The target is bacterioferritin: MRSHPRVTGFLAQALNHEYSAVQQYLTQASLCTLWGLEDWAEGFRHEAREELGHADLLSQRLLLAGMAPGAGSLRPPRPGRDLEEMLCHDTDLEQAAVELYAEAAAMSTRLRDHEAAALFARLHADEEEHLRHLQELRAALAARR

The starting minibinder: MEKPKSMEDAVRLAKEAVRTEKNKTRVWWTVLIYKIQAKRLTGGKKAAEIERIFKALLREVER

Structure prediction before any mutation:
Amino acid sequence: MRSHPRVTGFLAQALNHEYSAVQQYLTQASLCTLWGLEDWAEGFRHEAREELGHADLLSQRLLLAGMAPGAGSLRPPRPGRDLEEMLCHDTDLEQAAVELYAEAAAMSTRLRDHEAAALFARLHADEEEHLRHLQELRAALAARR
Amino acid sequence: MEKPKSMEDAVRLAKEAVRTEKNKTRVWWTVLIYKIQAKRLTGGKKAAEIERIFKALLREVER
């Protein structure tokens, strides 16, 4: 099965984003452990595992398209100096993911690649839910002040 | 998310999330949010009890 180069381009871009997110969340988990915030640390590890699941789906799709999955150069993590800044940077990261997946889904639909479109729409919904949860975490922290 | 009105309410809501939500990441953050709210609602007075209860809930999420 051949995929349009624009679709495989989105798959590769998304894979890079997901591995970059894993790196950021694991860095935040390590920082939280150093700070004695173990509940937060494990939460960020859960996030990293979820993003690895996304990377696995994208890698499978790239292989079906006959391409070797590669993330390329990962973006440096922006972990933040405290919990509020961590969540702020994570919000930016997830907002970028939401926009990427929306564009990828729309392009895949226009190109009649309905399997890719369904994958991107599923990942879009996952990232929107994550963005919503980040907003609730930020609100809970703000209310404590 | 439903806002708790007391520590007991926060515990009840967290237990319901553990029982009903299948996404471990979502459950973990939901339980942590309720822990933060429980501490706020009690003015920090029951911190040890809150830590004990929510530690048990978080361990349950990992199973």

All structures and binding effects described here come from computation, not from measurement.

The starting design serves as the parent sequence until a mutant improves on it. Its Leu58, on the third helix, rests against the target's Asp39. Will changing leucine 58 to valine let the binder engage the target more strongly?

Prediction: No, less strongly. Val58 makes no steady contact, probably because it is too short to reach. Elsewhere, the binder's Arg26 loses its salt bridge to the target's Glu129.

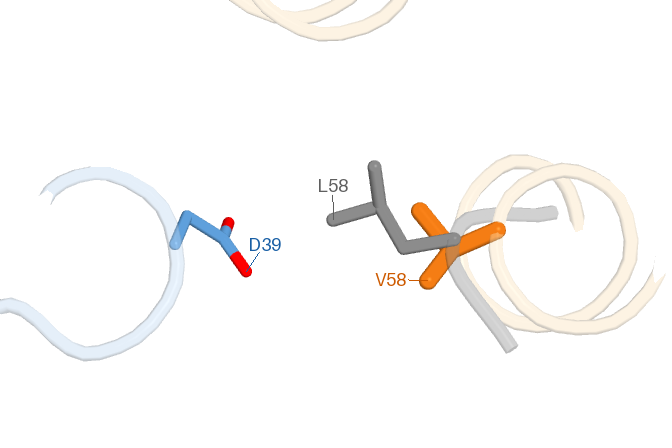
Leucine 58 to valine, with the old side chain in gray, the new one in orange and the target's Asp39 in blue. Each close-up shows one of several predicted models, with close polar atoms joined by dashes; a bond that most other predictions lack is treated as absent in the text.

Ile36, on the binder's second helix, lies against the target's Trp40, Ala140 and Arg144. How does isoleucine 36 to glutamine change binding?

Prediction: It erodes binding. Gln36 keeps only the Arg144 contact. A polar amide seems a poor match for the nonpolar surface of Trp40 and Ala140.

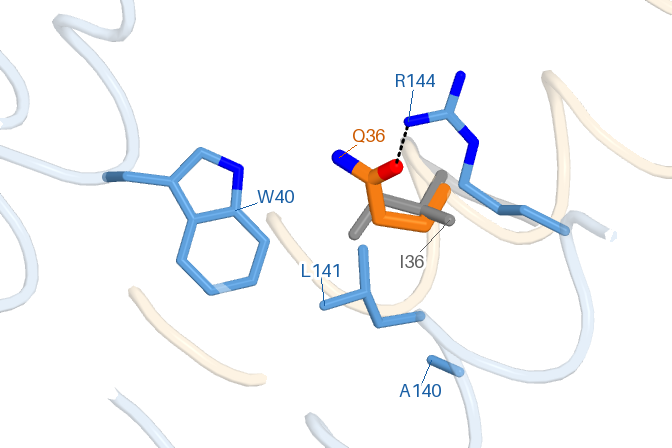
Isoleucine 36 to glutamine, with the target's Trp40, Ala140, Leu141 and Arg144.

On the same helix, Trp28 touches the target's Asp39, Glu42, Gly43 and His46, and hydrogen-bonds to the Asp39 backbone. Would tryptophan 28 to tyrosine tighten or loosen the grip?

Prediction: Loosen it. Tyr28 keeps the same contacts, so they offer no clear explanation. Elsewhere, the binder's Leu32 slips off Asp39, while its Glu62 settles against His46.

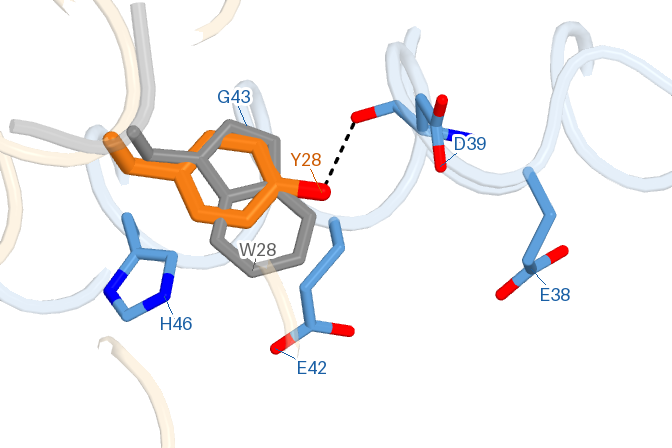
Tryptophan 28 to tyrosine, with the target's Asp39, Glu42, Gly43 and His46.

Back on the binder's third helix, Leu58 touches only the target's Asp39. What would you expect leucine 58 to phenylalanine to do to binding strength, if anything?

Prediction: Probably strengthen it. Phe58 still meets Asp39. Given the valine result, reach appears to matter, and the broad ring may cover this spot more fully. This mutant becomes the parent sequence.

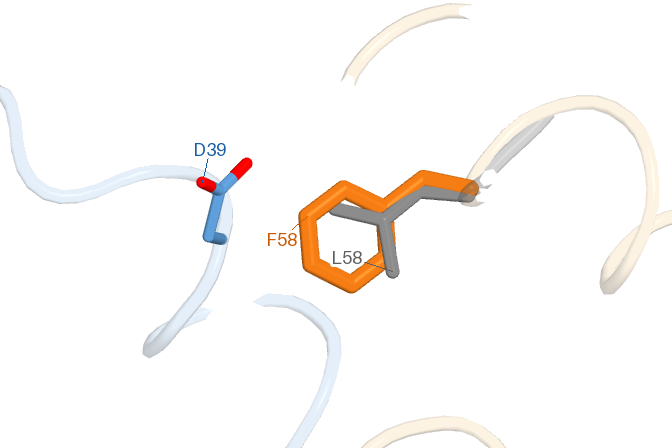
Leucine 58 to phenylalanine, with the target's Asp39.

Lys35, on the binder's second helix, forms a salt bridge with the target's Asp39. If lysine 35 to arginine went into the binder, would the complex be more or less stable?

Prediction: Less stable. Arg35 keeps the salt bridge and also presses against Asp39, so the contacts do not account for the decline.

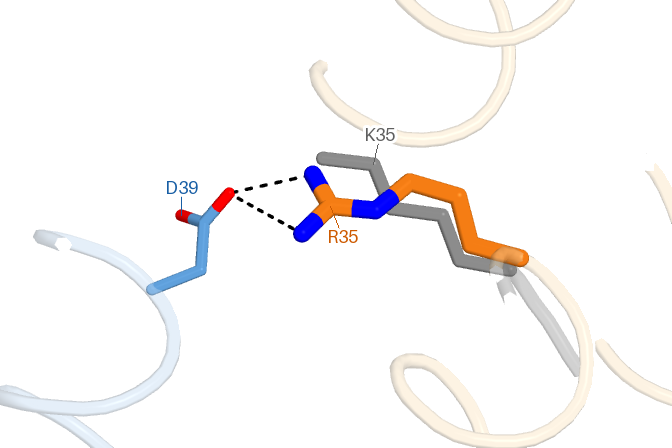
Lysine 35 to arginine, with the target's Asp39.

The binder's Trp29, also on the second helix, nestles among the target's Trp40, Gly43, Phe44, Glu47, His133 and Leu137, and hydrogen-bonds to Glu47. Will tryptophan 29 to asparagine let the binder engage more strongly?

Prediction: No, about as strongly. Asn29 gives up the ring's packing but keeps the hydrogen bond, which may be the more valuable part. The binder's Leu32 also trades the target's Asp39 for Leu137, perhaps compensating. The parent sequence keeps Trp29.

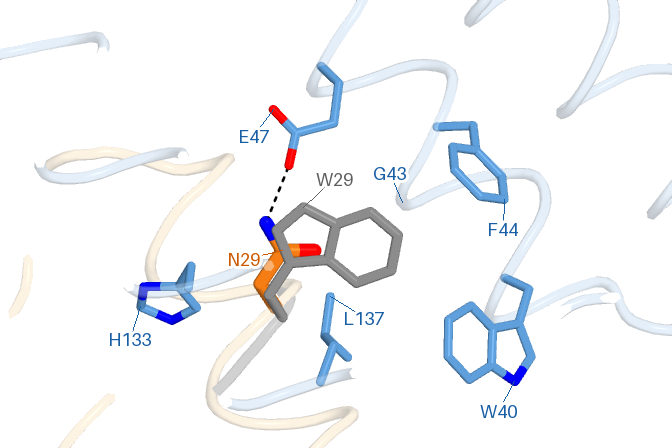
Tryptophan 29 to asparagine, with the target's Trp40, Phe44, Glu47, His133 and Leu137.

One turn along, the binder's Leu32 sits against the target's Asp39 and Trp40. How does leucine 32 to arginine change binding?

Prediction: It erodes binding severely. The binder can no longer be placed reliably on the target, so there are no new contacts to read. A long, charged side chain plausibly fits badly where leucine meets Trp40.

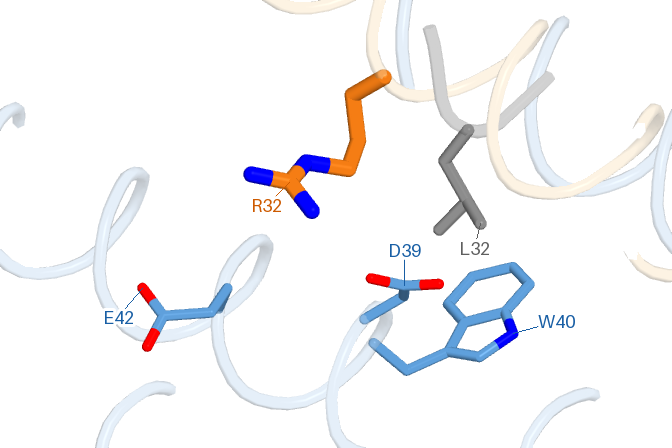
Leucine 32 to arginine, with the target's Asp39, Trp40 and Glu42.

Thr25, early in the binder's second helix, touches the target's His46 and Glu47, and hydrogen-bonds to Glu50 and the His46 backbone. Would threonine 25 to leucine tighten or loosen the grip?

Prediction: Loosen it. Leu25 touches all those residues and the target's His130 too, but it has no hydroxyl. The added packing apparently cannot repay the lost hydrogen bonds.

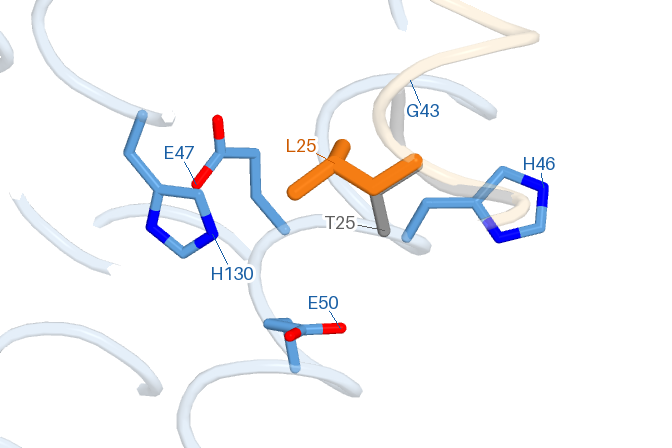
Threonine 25 to leucine, with the target's His46, Glu47, Glu50 and His130.

Midway along that binder helix, Ile33 leans on the target's Glu136 and Leu137. What would you expect isoleucine 33 to arginine to do to binding?

Prediction: Probably weaken it a great deal. Arg33 touches Glu136 without forming a salt bridge and loses Leu137, suggesting that hydrophobic contact matters more here than opposite charge. The binder's Trp28 also stops packing against the target's Asp39.

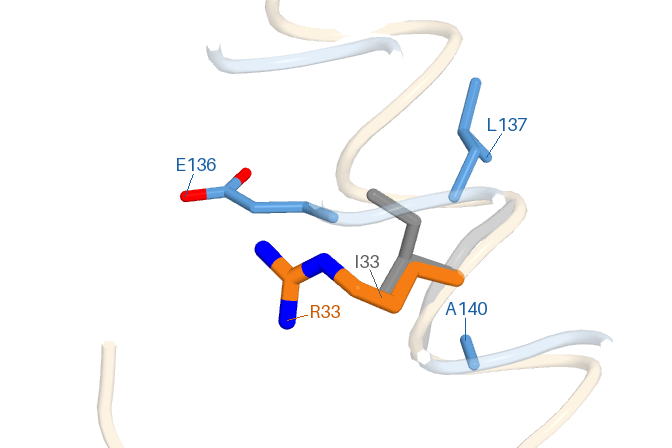
Isoleucine 33 to arginine, with the target's Glu136, Leu137 and Ala140.

The binder's Thr25 uses its hydroxyl to hydrogen-bond near the target's His46 and Glu50. With threonine 25 to glutamine, would the complex be more or less stable?

Prediction: Much less stable. Gln25 stays in contact with both but hydrogen-bonds to the target's Glu47 instead. The binder's Trp28 and Trp29 lose their packing against the target's Asp39 and Glu47, respectively. Polarity alone seems insufficient, and the extra length may disturb the neighbors.

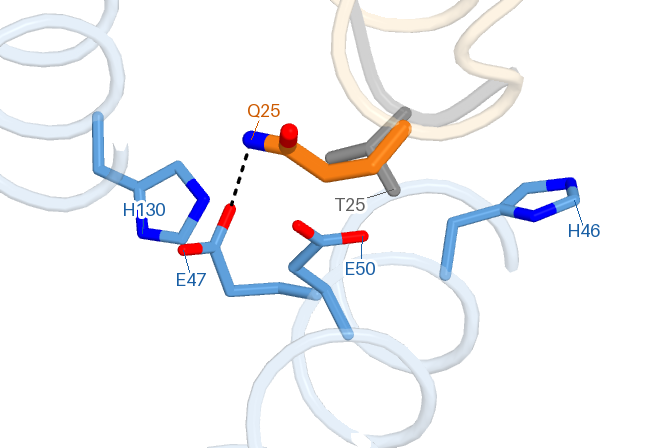
Threonine 25 to glutamine, with the target's His46, Glu47, Glu50 and His130.

Glu62, on the binder's third helix, hydrogen-bonds to the target's His46 and lies near the target's Glu42, which is also negative. Will glutamate 62 to asparagine let the binder engage more strongly?

Prediction: Yes, more strongly. Neutral Asn62 keeps the hydrogen bond and probably relieves repulsion from Glu42. It joins Phe58 in the parent sequence.

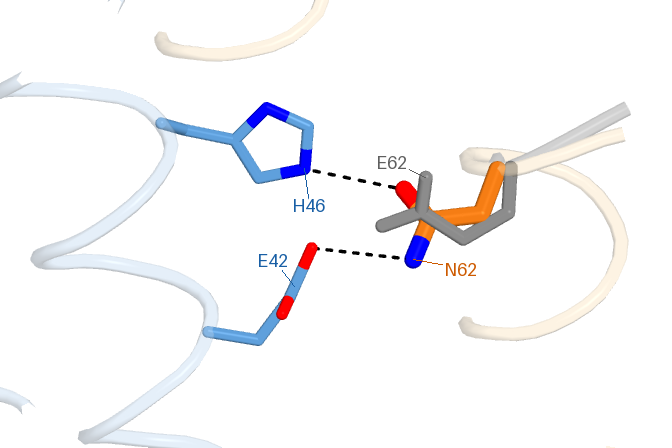
Glutamate 62 to asparagine, with the target's Glu42 and His46.

In this updated parent sequence, Trp28 still lies across the target's Asp39, Glu42, Gly43 and His46. How does tryptophan 28 to tyrosine change binding now?

Prediction: It leaves binding about as is. Tyr28 again preserves the packing and backbone hydrogen bond, although the binder's Lys24 and Trp29 lose packing against the target's His46 and Glu47, respectively. The cost of this replacement seems to depend on the surrounding sequence. Trp28 stays.

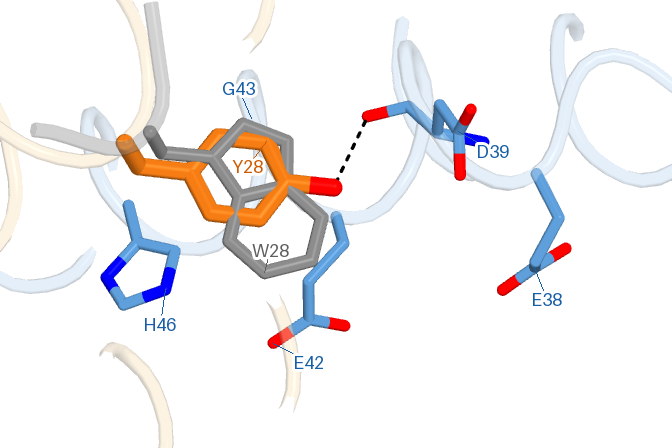
Tryptophan 28 to tyrosine, with the target's Glu38, Asp39, Glu42, Gly43 and His46.

The binder's Ile33 meets the target's Glu136 and Leu137. Would isoleucine 33 to valine tighten or loosen the grip?

Prediction: Neither, likely. Val33 holds both contacts, and the binder's Leu32 now reaches Leu137 as well. A smaller branched hydrophobic residue appears sufficient, but the parent sequence retains Ile33.

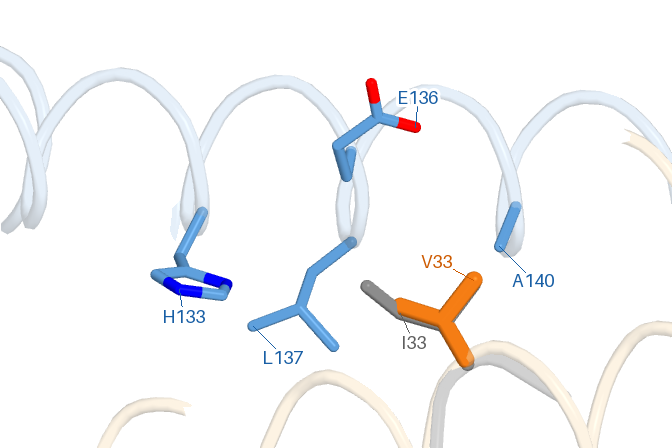
Isoleucine 33 to valine, with the target's His133, Glu136, Leu137 and Ala140.

Val27, on the binder's second helix, has no lasting contact with the target. What would you expect valine 27 to alanine to do to binding, if anything?

Prediction: Probably strengthen it. Ala27 has no lasting contact either, so the interface does not explain the gain. Alanine favors helices more than valine does and might steady this one. The replacement enters the parent sequence.

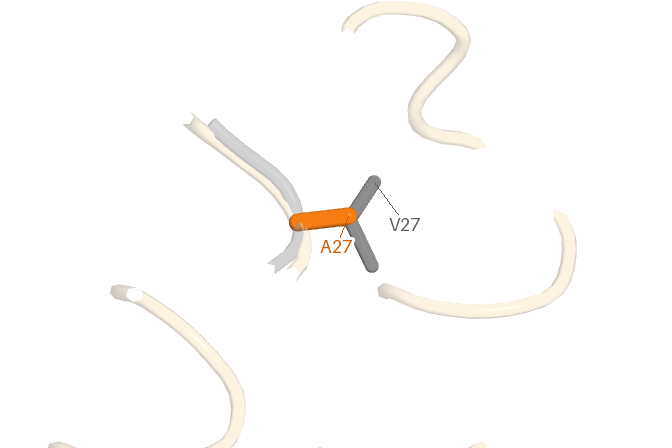
Valine 27 to alanine, with no target residue near enough to draw.

The binder's Thr25 remains against the target's His46 and Glu47, hydrogen-bonded to Glu50 and the His46 backbone. If threonine 25 to tyrosine went in, would the complex be more or less stable?

Prediction: Much less stable. Tyr25 touches those residues and the target's His130 but loses the hydrogen bonds, presumably because its hydroxyl sits too far out. The binder's Trp29 also stops packing against Glu47.

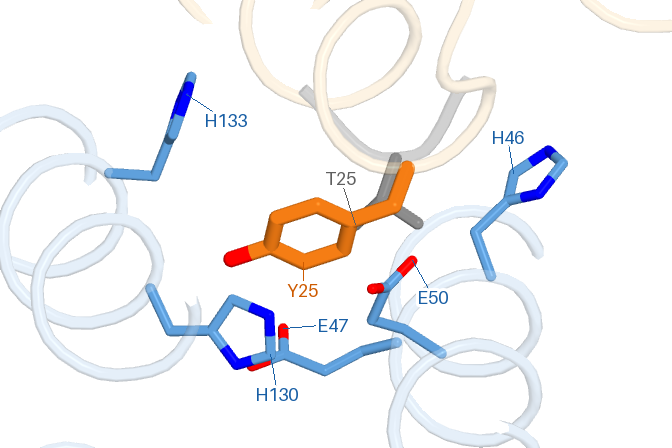
Threonine 25 to tyrosine, with the target's His46, Glu47, Glu50 and His130.

The binder's Leu32 covers the target's Asp39 and Trp40. Will leucine 32 to alanine let the binder engage more strongly?

Prediction: No, far less strongly. Ala32 makes no steady contact, and the binder's Trp29 comes away from the target's His133. A lone methyl group probably leaves a gap that leucine fills.

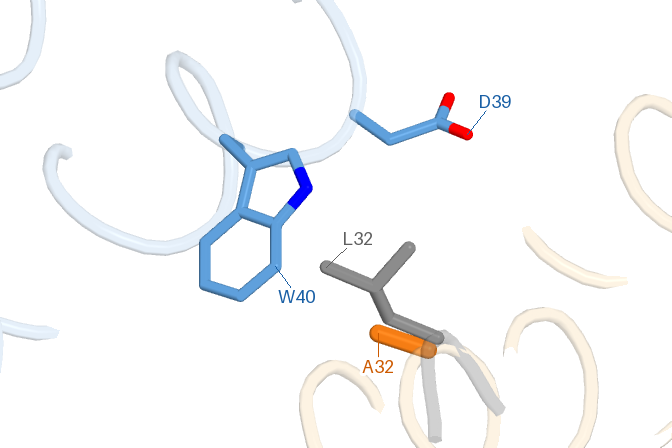
Leucine 32 to alanine, with the target's Asp39 and Trp40.

The ring of the binder's Trp28 spans the target helix from Asp39 to His46. How does tryptophan 28 to lysine change binding?

Prediction: It erodes binding sharply. Lys28 gains a salt bridge to the target's Glu42 and still touches His46, but loses Asp39, Gly43 and the backbone hydrogen bond. The binder's Lys24, Trp29 and Leu32 also shed contacts, though its Thr30 gains a hydrogen bond to the target's His133. The new polar links seem a poor substitute for a flat aromatic surface.

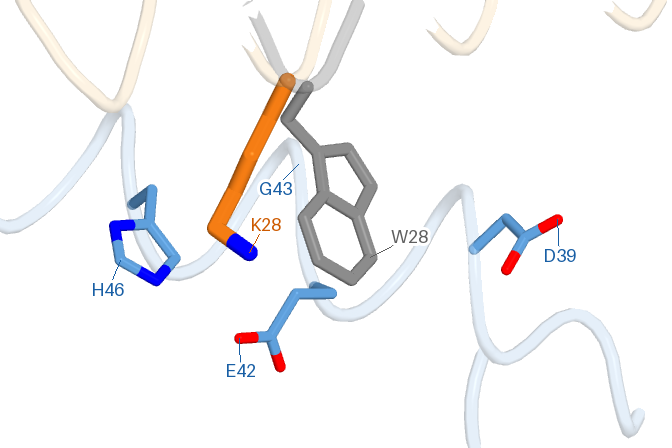
Tryptophan 28 to lysine, with the target's Asp39, Glu42, Gly43 and His46.

The best design combines leucine 58 to phenylalanine, glutamate 62 to asparagine and valine 27 to alanine. It is predicted to bind far better than the starting design, with a confidently modelled interface.

Its sequence: MEKPKSMEDAVRLAKEAVRTEKNKTRAWWTVLIYKIQAKRLTGGKKAAEIERIFKALFREVNR

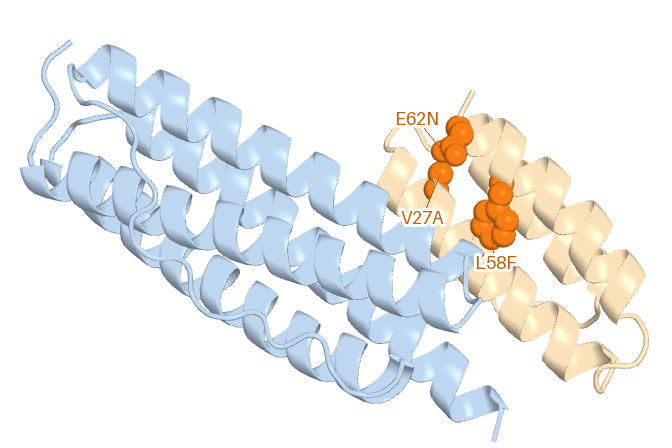
The final complex, with the target in pale blue, the binder in pale orange and side chains that differ from the start as orange spheres.

The predictions favor a binder whose second helix carries the interface. Position 25 does best with threonine, compact and hydrogen-bonded to the target's Glu50 and His46 backbone. Position 28 wants an aromatic ring that can bond to the backbone of the target's Asp39, with tryptophan more dependable than tyrosine. Along the target's Trp40, Leu137 and Ala140, the preference is hydrophobic: leucine at binder position 32, isoleucine or valine at 33, and isoleucine at 36. Position 29 accepts tryptophan or asparagine, both of which bond to the target's Glu47.

Around that core, the predictions favor the binder's Lys35 and Phe58 beside the target's Asp39, neutral asparagine at position 62 near the target's Glu42, and alanine at position 27. They argue against larger side chains at binder position 25, shorter ones at 32 or 58, a polar one at 36, and positive charges at 28, 32 or 33, even with acidic target residues close by.